Design review of a minibinder against the bacterial ribonuclease VapC

This site on VapC asks a binder to cover exposed hydrophobic side chains on a largely helical surface while accommodating the charges, amides and backbone groups around them. The starting design, an 84-residue minibinder, meets it with strands and neighboring loops.

Target sequence: MLFDTDILIFIQRGHKKAAQIINDSPERFISVQTYMELLQDAQNKQQHTVILNFLEDFNFQILPLTENIGRHAANYVKAYSLSHNVRAGDAIIAATAVENNLTLITANNKHFKPIKELSLFVFKPET

Starting design: DTVDLHFKIKGELKKEELKEKVKKELEKKGYEVLKMVIFKYNEKKPAVVPDGVKAGDKLKILVKLKRKGSKKEEIVVVYVDIDN

Co-folded model of the target and the binder:
Amino acid sequence: MLFDTDILIFIQRGHKKAAQIINDSPERFISVQTYMELLQDAQNKQQHTVILNFLEDFNFQILPLTENIGRHAANYVKAYSLSHNVRAGDAIIAATAVENNLTLITANNKHFKPIKELSLFVFKPET
Amino acid sequence: DTVDLHFKIKGELKKEELKEKVKKELEKKGYEVLKMVIFKYNEKKPAVVPDGVKAGDKLKILVKLKRKGSKKEEIVVVYVDIDN
């Protein structure tokens, strides 16, 4: 599965259901976009180190950007930014999932709904 | 069948002392601890325990572990309250 940024934030906050999703996912992927978003939210070097160690220790694999991901992400923003508020980050994450034939897990599917080729798993954070 | 794991640990502790105490408590319960990451559970962003913990702190620790005799790795959340 490809993990959206919000899922990783739930995991970092110790959300049990989010941690259980990791247990049920034998392969754990994130996009470069999610990687950068996690690091950008860090306020100091210790938080950078915690994020990097978390990704390594819990075996998250970072999927690279490709020419096709860039092209598809641009097309998604062109097609859906006005109708569904698709932003560049959402588009890159969606294009990464589609290129790699992965299901995207997210807590918020509103921006992803119009992308027909995208397989979605919607995570409900409440018990 | 993951059991909710809740520990109370006394004193002010450095980060590594806390990790060692939590590891020992989990080993007493029949687990082998592989990795752990410590969070403060009221934080909106990546929560860090920078140098240590003090009385009143409430923590969530994400732990990668196995039950002794099992090949299956599991990820669990451990709750820790820091007492005086």

All structures and effects on binding described here come from a predictive model, so they are plausible estimates and have not been measured.

At the start, binder V37 and L62 lie against target F54 and F58, and binder I75 against target I22 and F58. Binder D4 forms a salt bridge with target K16, as does binder K35 with target D57. Mutations are always in the binder, and each variant is made from the running best and compared with it.

K35A is predicted to improve binding and is carried forward. On strand 2, the lysine's salt bridge to target D57 disappears, while alanine stays against D57 and also meets target F58. In this setting, a small nonpolar contact may be worth more than the charge pair.

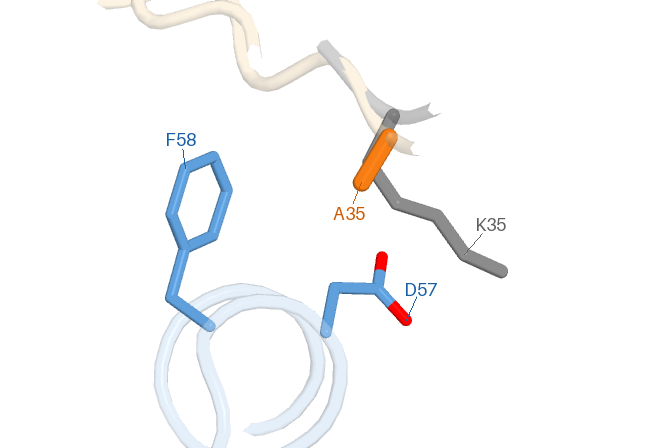
K35A beside target D57 and F58, with the old side chain in gray, the new one in orange and target residues in blue. Only one of the repeated predictions is pictured each time, with dashes for its possible hydrogen bonds; the description keeps to bonds found in a majority of the models.

K60R+E74N+I75F+V77K sharply decreases predicted affinity. Beforehand, binder K60 on strand 3 and V77 on strand 4 rest against target G14, binder I75 covers target I22 and F58, and binder E74 grazes target N23. The variant cannot be placed reliably, so crowding by the larger side chains is only a possibility.

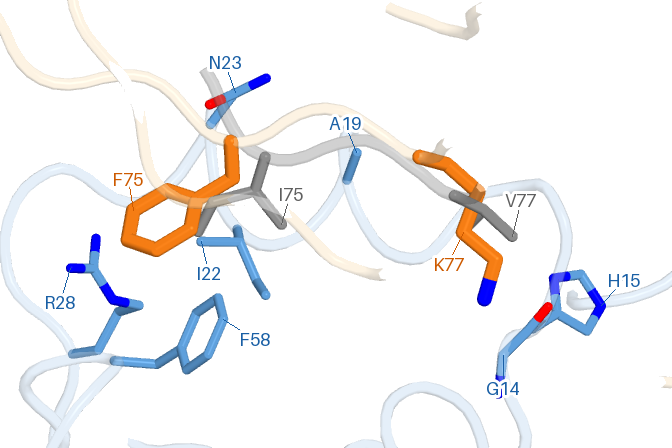
I75F and V77K amid target G14, H15, A19, I22, N23, R28 and F58.

I75W+V77Y is expected to give a much weaker binder. Large aromatic rings replace the strand 4 aliphatic residues that meet target I22, F58 and G14. They may not fit so close to the target, though the modelled placement is too uncertain to show this or to separate the mutations.

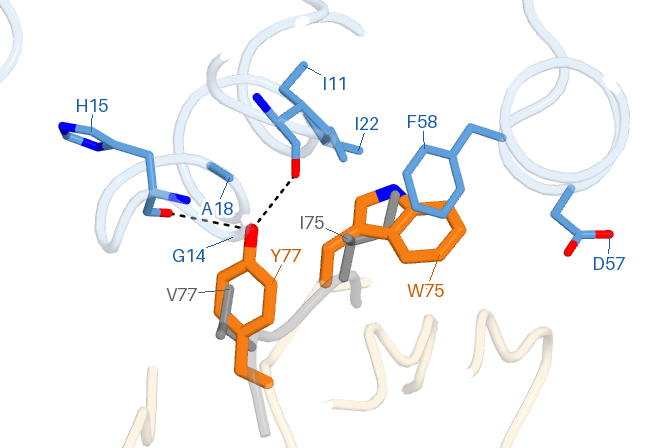
I75W and V77Y with target residues including G14, I22 and F58.

L62M+E73G is computed to be unfavorable. It puts a more flexible side chain on strand 3, where leucine covers target F54 and F58, and removes a loop glutamate that brushes target N23. Added flexibility could be the cost, but there is no dependable arrangement of the complex to confirm it.

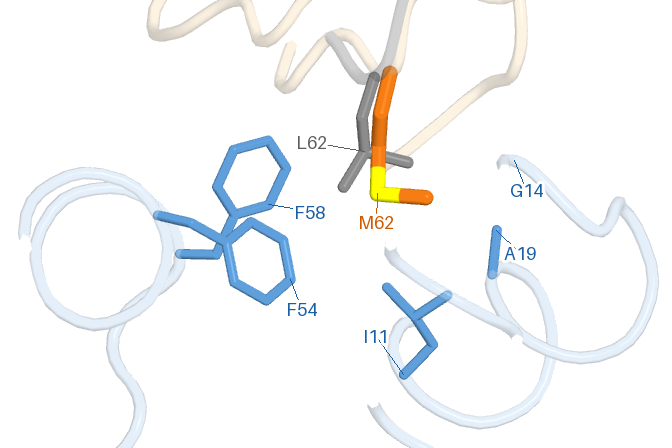
L62M among target I11, G14, A19, F54 and F58.

F39W leaves predicted affinity about the same and is not kept. The strand 2 ring stays against target Q12 and exchanges target V50 for F54, while binder V48 loses target Q47. These gains and losses may cancel.

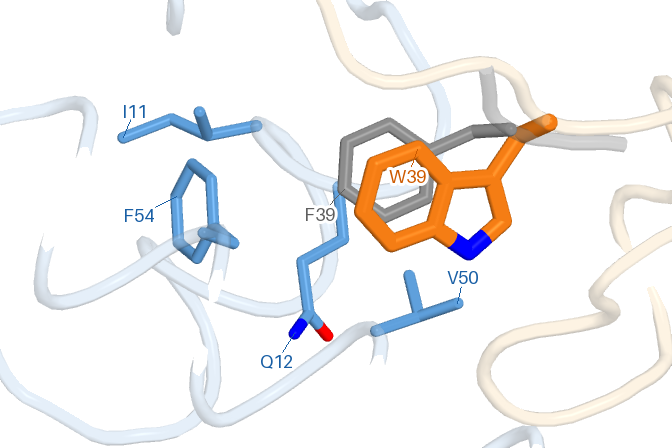
F39W near target I11, Q12, V50 and F54.

E74L is computed to be roughly neutral, and the running best stands. Glutamate and leucine alike only skim target N23, suggesting that this strand 4 side chain contributes little to the interface.

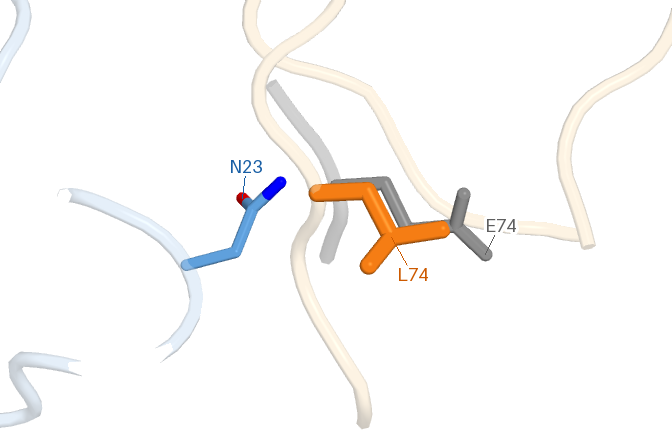
E74L next to target N23.

With A47N, predicted affinity increases, and the variant becomes the running best. Neither residue at this loop position holds a consistent contact with the target, but binder P50 gains a backbone hydrogen bond to target Q46. The benefit may be indirect, through the shape of the loop.

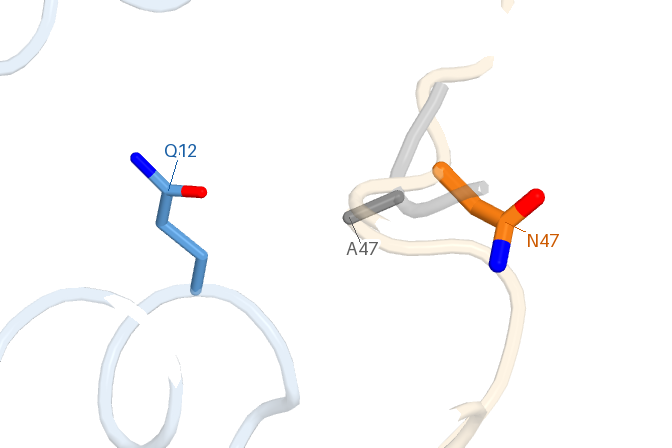
A47N near target Q12.

F39W+I75T is predicted to improve binding, and both mutations are kept. Where phenylalanine touches only target Q12, tryptophan also reaches target R13 and V50 and hydrogen bonds to the Q12 backbone, something a phenyl ring cannot do. Threonine, branched like isoleucine, preserves the contacts with target I22 and F58 and the backbone hydrogen bond to target N23. Binder V77 gains target K16, while the bond from binder P50 is lost. F39W alone was neutral before A47N, so the credit cannot be assigned.

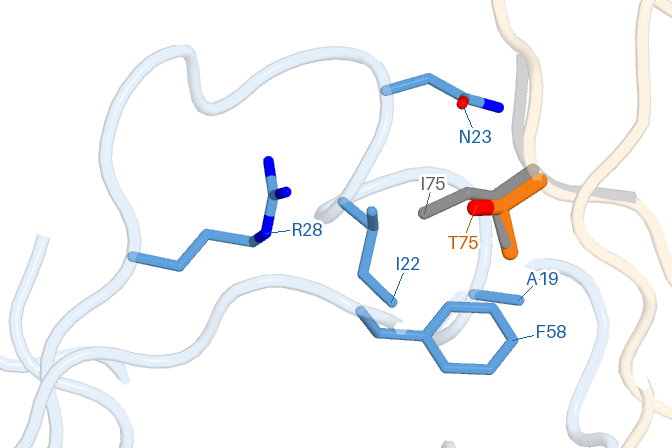
I75T among target A19, I22, N23, R28 and F58.

K15I+A35K+V48Y+K60V is expected to be a stronger binder and becomes the running best. Binder K35 restores the salt bridge to target D57. In the loop, binder Y48 lies against target Q43, where valine only grazed target Q47, and binder V60 adds target R13 to the existing G14 contact. Position 15, on binder helix 1, gives up a marginal touch on target V50.

Elsewhere, binder N47 and Y79 gain hydrogen bonds to the backbones of target Q12 and G14, respectively. Binder W39 gains target F54 but loses target R13 and its own bond to Q12. Removing a lysine beside target R13 may ease charge repulsion, though no mutation is isolated here.

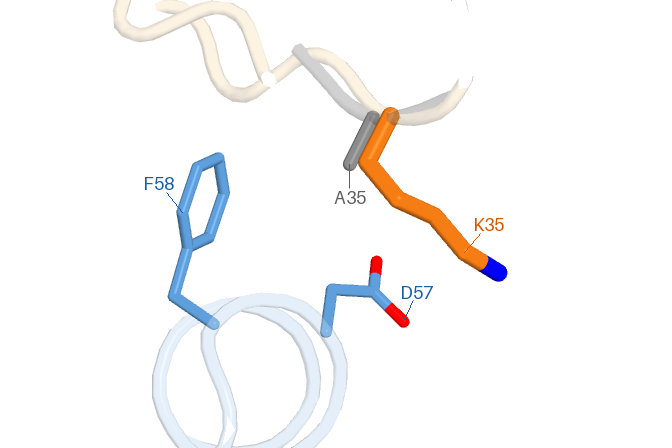
A35K beside target D57 and F58.

K64D is computed to be strongly unfavorable. On strand 3, lysine hydrogen bonds to target N59 and the backbone of target D57 while lying along target F58. Aspartate retains only the F58 contact. It is shorter, cannot donate those bonds, and may also be repelled by D57.

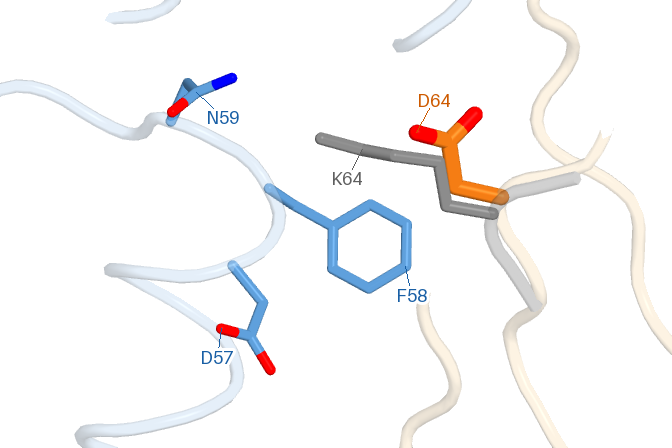
K64D facing target D57, F58 and N59.

K35A, made on the present running best, greatly decreases predicted affinity. Alanine still meets target D57 and F58, but the salt bridge goes, and binder V77 loses target K16. The same mutation was favorable in the starting design, so the lysine's value appears to depend on the rest of the binder. The local contacts do not explain the reversal.

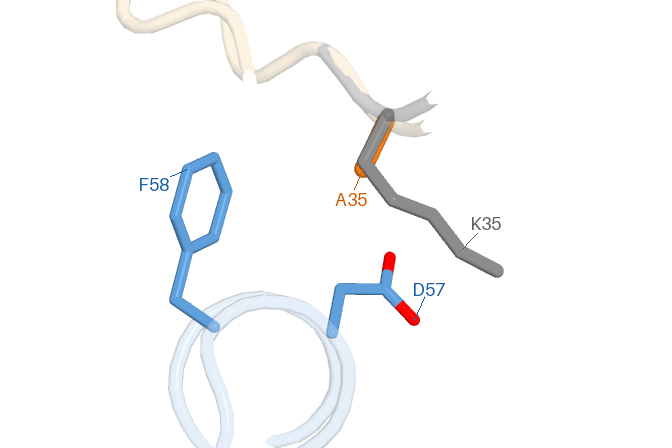
K35A with target D57 and F58.

W39T is predicted to impair binding severely. Tryptophan rests against target Q12 and F54, whereas threonine makes only glancing contact with target I11, Q12 and G14. Binder K35 loses target F58, binder V77 shifts from target K16 to A19, and binder P46 gains target Q12. The small side chain probably leaves bare the surface that the ring covered.

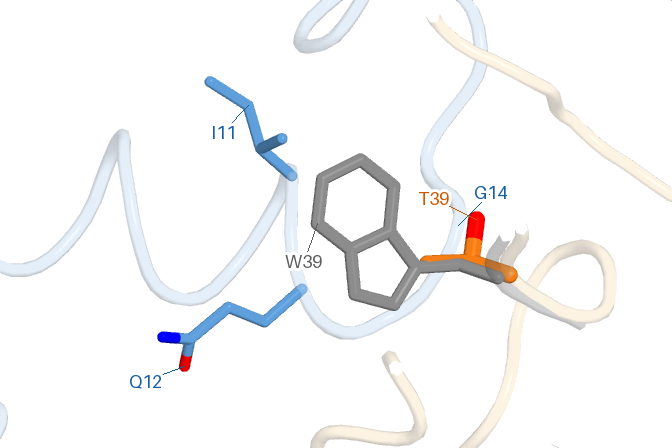
W39T near target I11, Q12 and G14, with the old binder laid onto the new pose.

D4S is expected to make a weaker binder. The loop aspartate has just a light contact with target K16, and serine has no persistent partner. Binder Y79 also loses target K16, and binder K35 loses target F58. A negative charge near the target lysine may help even without a close salt bridge.

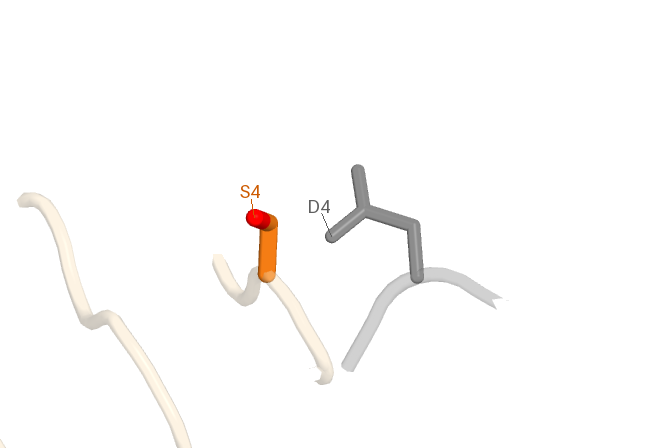
D4S with the old binder laid onto the new pose and no target residue close enough to draw.

V77F brings a large decrease in predicted affinity. Phenylalanine keeps target G14 but trades target K16 for H15. Binder W39 and P46 gain contacts, yet binder N47 loses its hydrogen bond to target Q12, binder V49 loses target V50, and binder V60 loses target R13. The ring plausibly pushes the surrounding interface out of register.

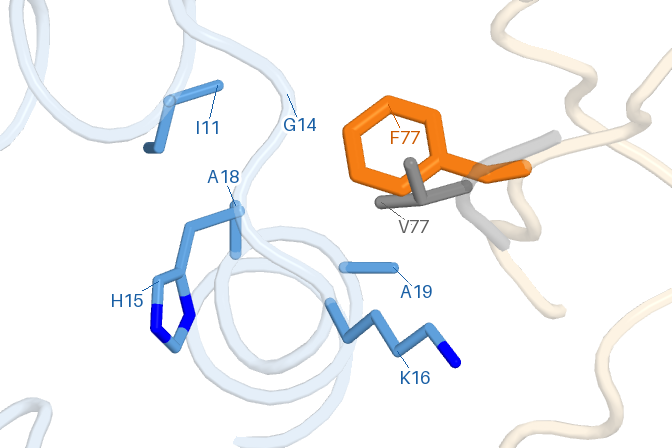
V77F among target I11, G14, H15, K16, A18 and A19.

L62Y is computed to be highly unfavorable. Tyrosine retains leucine's contacts with target I11, F54 and F58 and extends to target A19 and I22. Binder Y41 and P46 now meet target R13, but binder V60 loses it, binder N47 loses its hydrogen bond, and binder K35 loses target F58. Extra bulk and a hydroxyl in a hydrophobic patch probably cost more than the added contacts return.

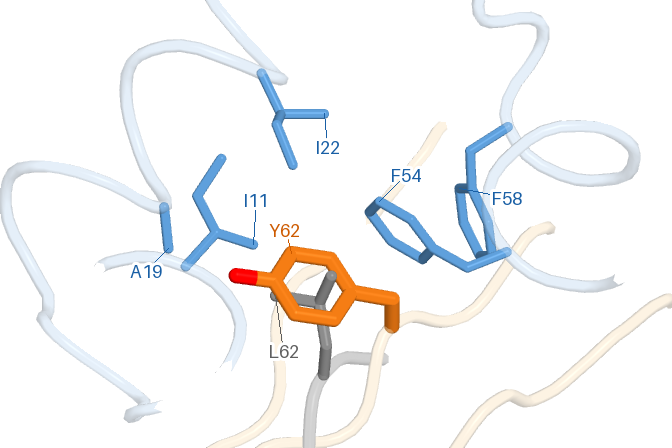
L62Y among target I11, A19, I22, F54 and F58.

K35R+V49L+K64G+V77I is expected to bind much more weakly. Arginine replaces the salt bridge to target D57 with a hydrogen bond to its backbone. Leucine only brushes target Q46, where the loop valine covered Q46, Q47 and V50. Glycine gives up the hydrogen bonds to target D57 and N59, and isoleucine leaves target G14 for A18 and A19 while keeping K16. Binder T75 and Y79 lose target F58 and K16, respectively. The loss at position 64 echoes K64D, but any of these mutations could contribute.

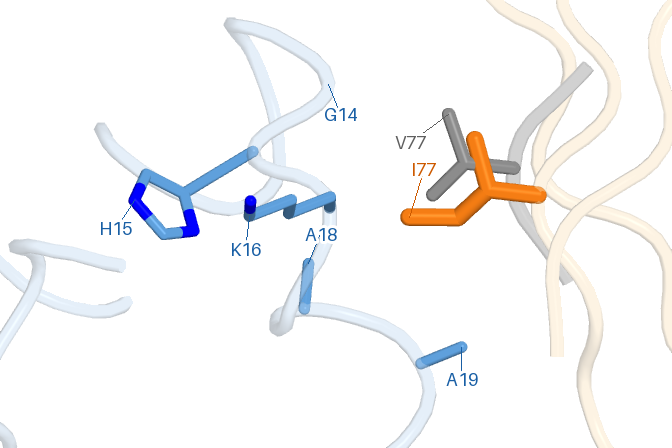
V77I near target G14, H15, K16, A18 and A19.

The best design overall is the one produced by K15I+A35K+V48Y+K60V. It differs from the start by K15I+F39W+A47N+V48Y+K60V+I75T, has a confidently modelled interface, and is predicted to bind far more strongly than the starting design.

Final design: DTVDLHFKIKGELKIEELKEKVKKELEKKGYEVLKMVIWKYNEKKPNYVPDGVKAGDKLVILVKLKRKGSKKEETVVVYVDIDN

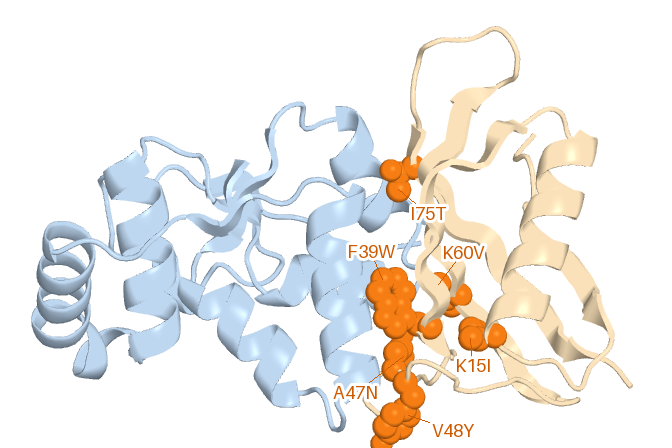
The whole final complex, with the target in pale blue, the binder in pale orange and side chains that differ from the start as orange spheres.

The predictions favor a binder that covers target F54 and F58 with compact aliphatic side chains, here V37 and L62, and sets a large aromatic at position 39 against target Q12. Binder position 77 is best served by valine, close to target G14 and K16, while position 75 accommodates isoleucine or threonine beside target I22. Around this center, they favor binder K64 as a donor to target D57 and N59, asparagine at loop position 47, aspartate at position 4 near target K16 and, in the final setting, binder K35 paired with target D57. Binder Y48, V49, V60 and Y79 extend the interface, though their separate contributions are untested. The changes to avoid are aromatic bulk at binder positions 62 and 77, a small side chain at 39, and removal of the lysines that face target D57 in the final design.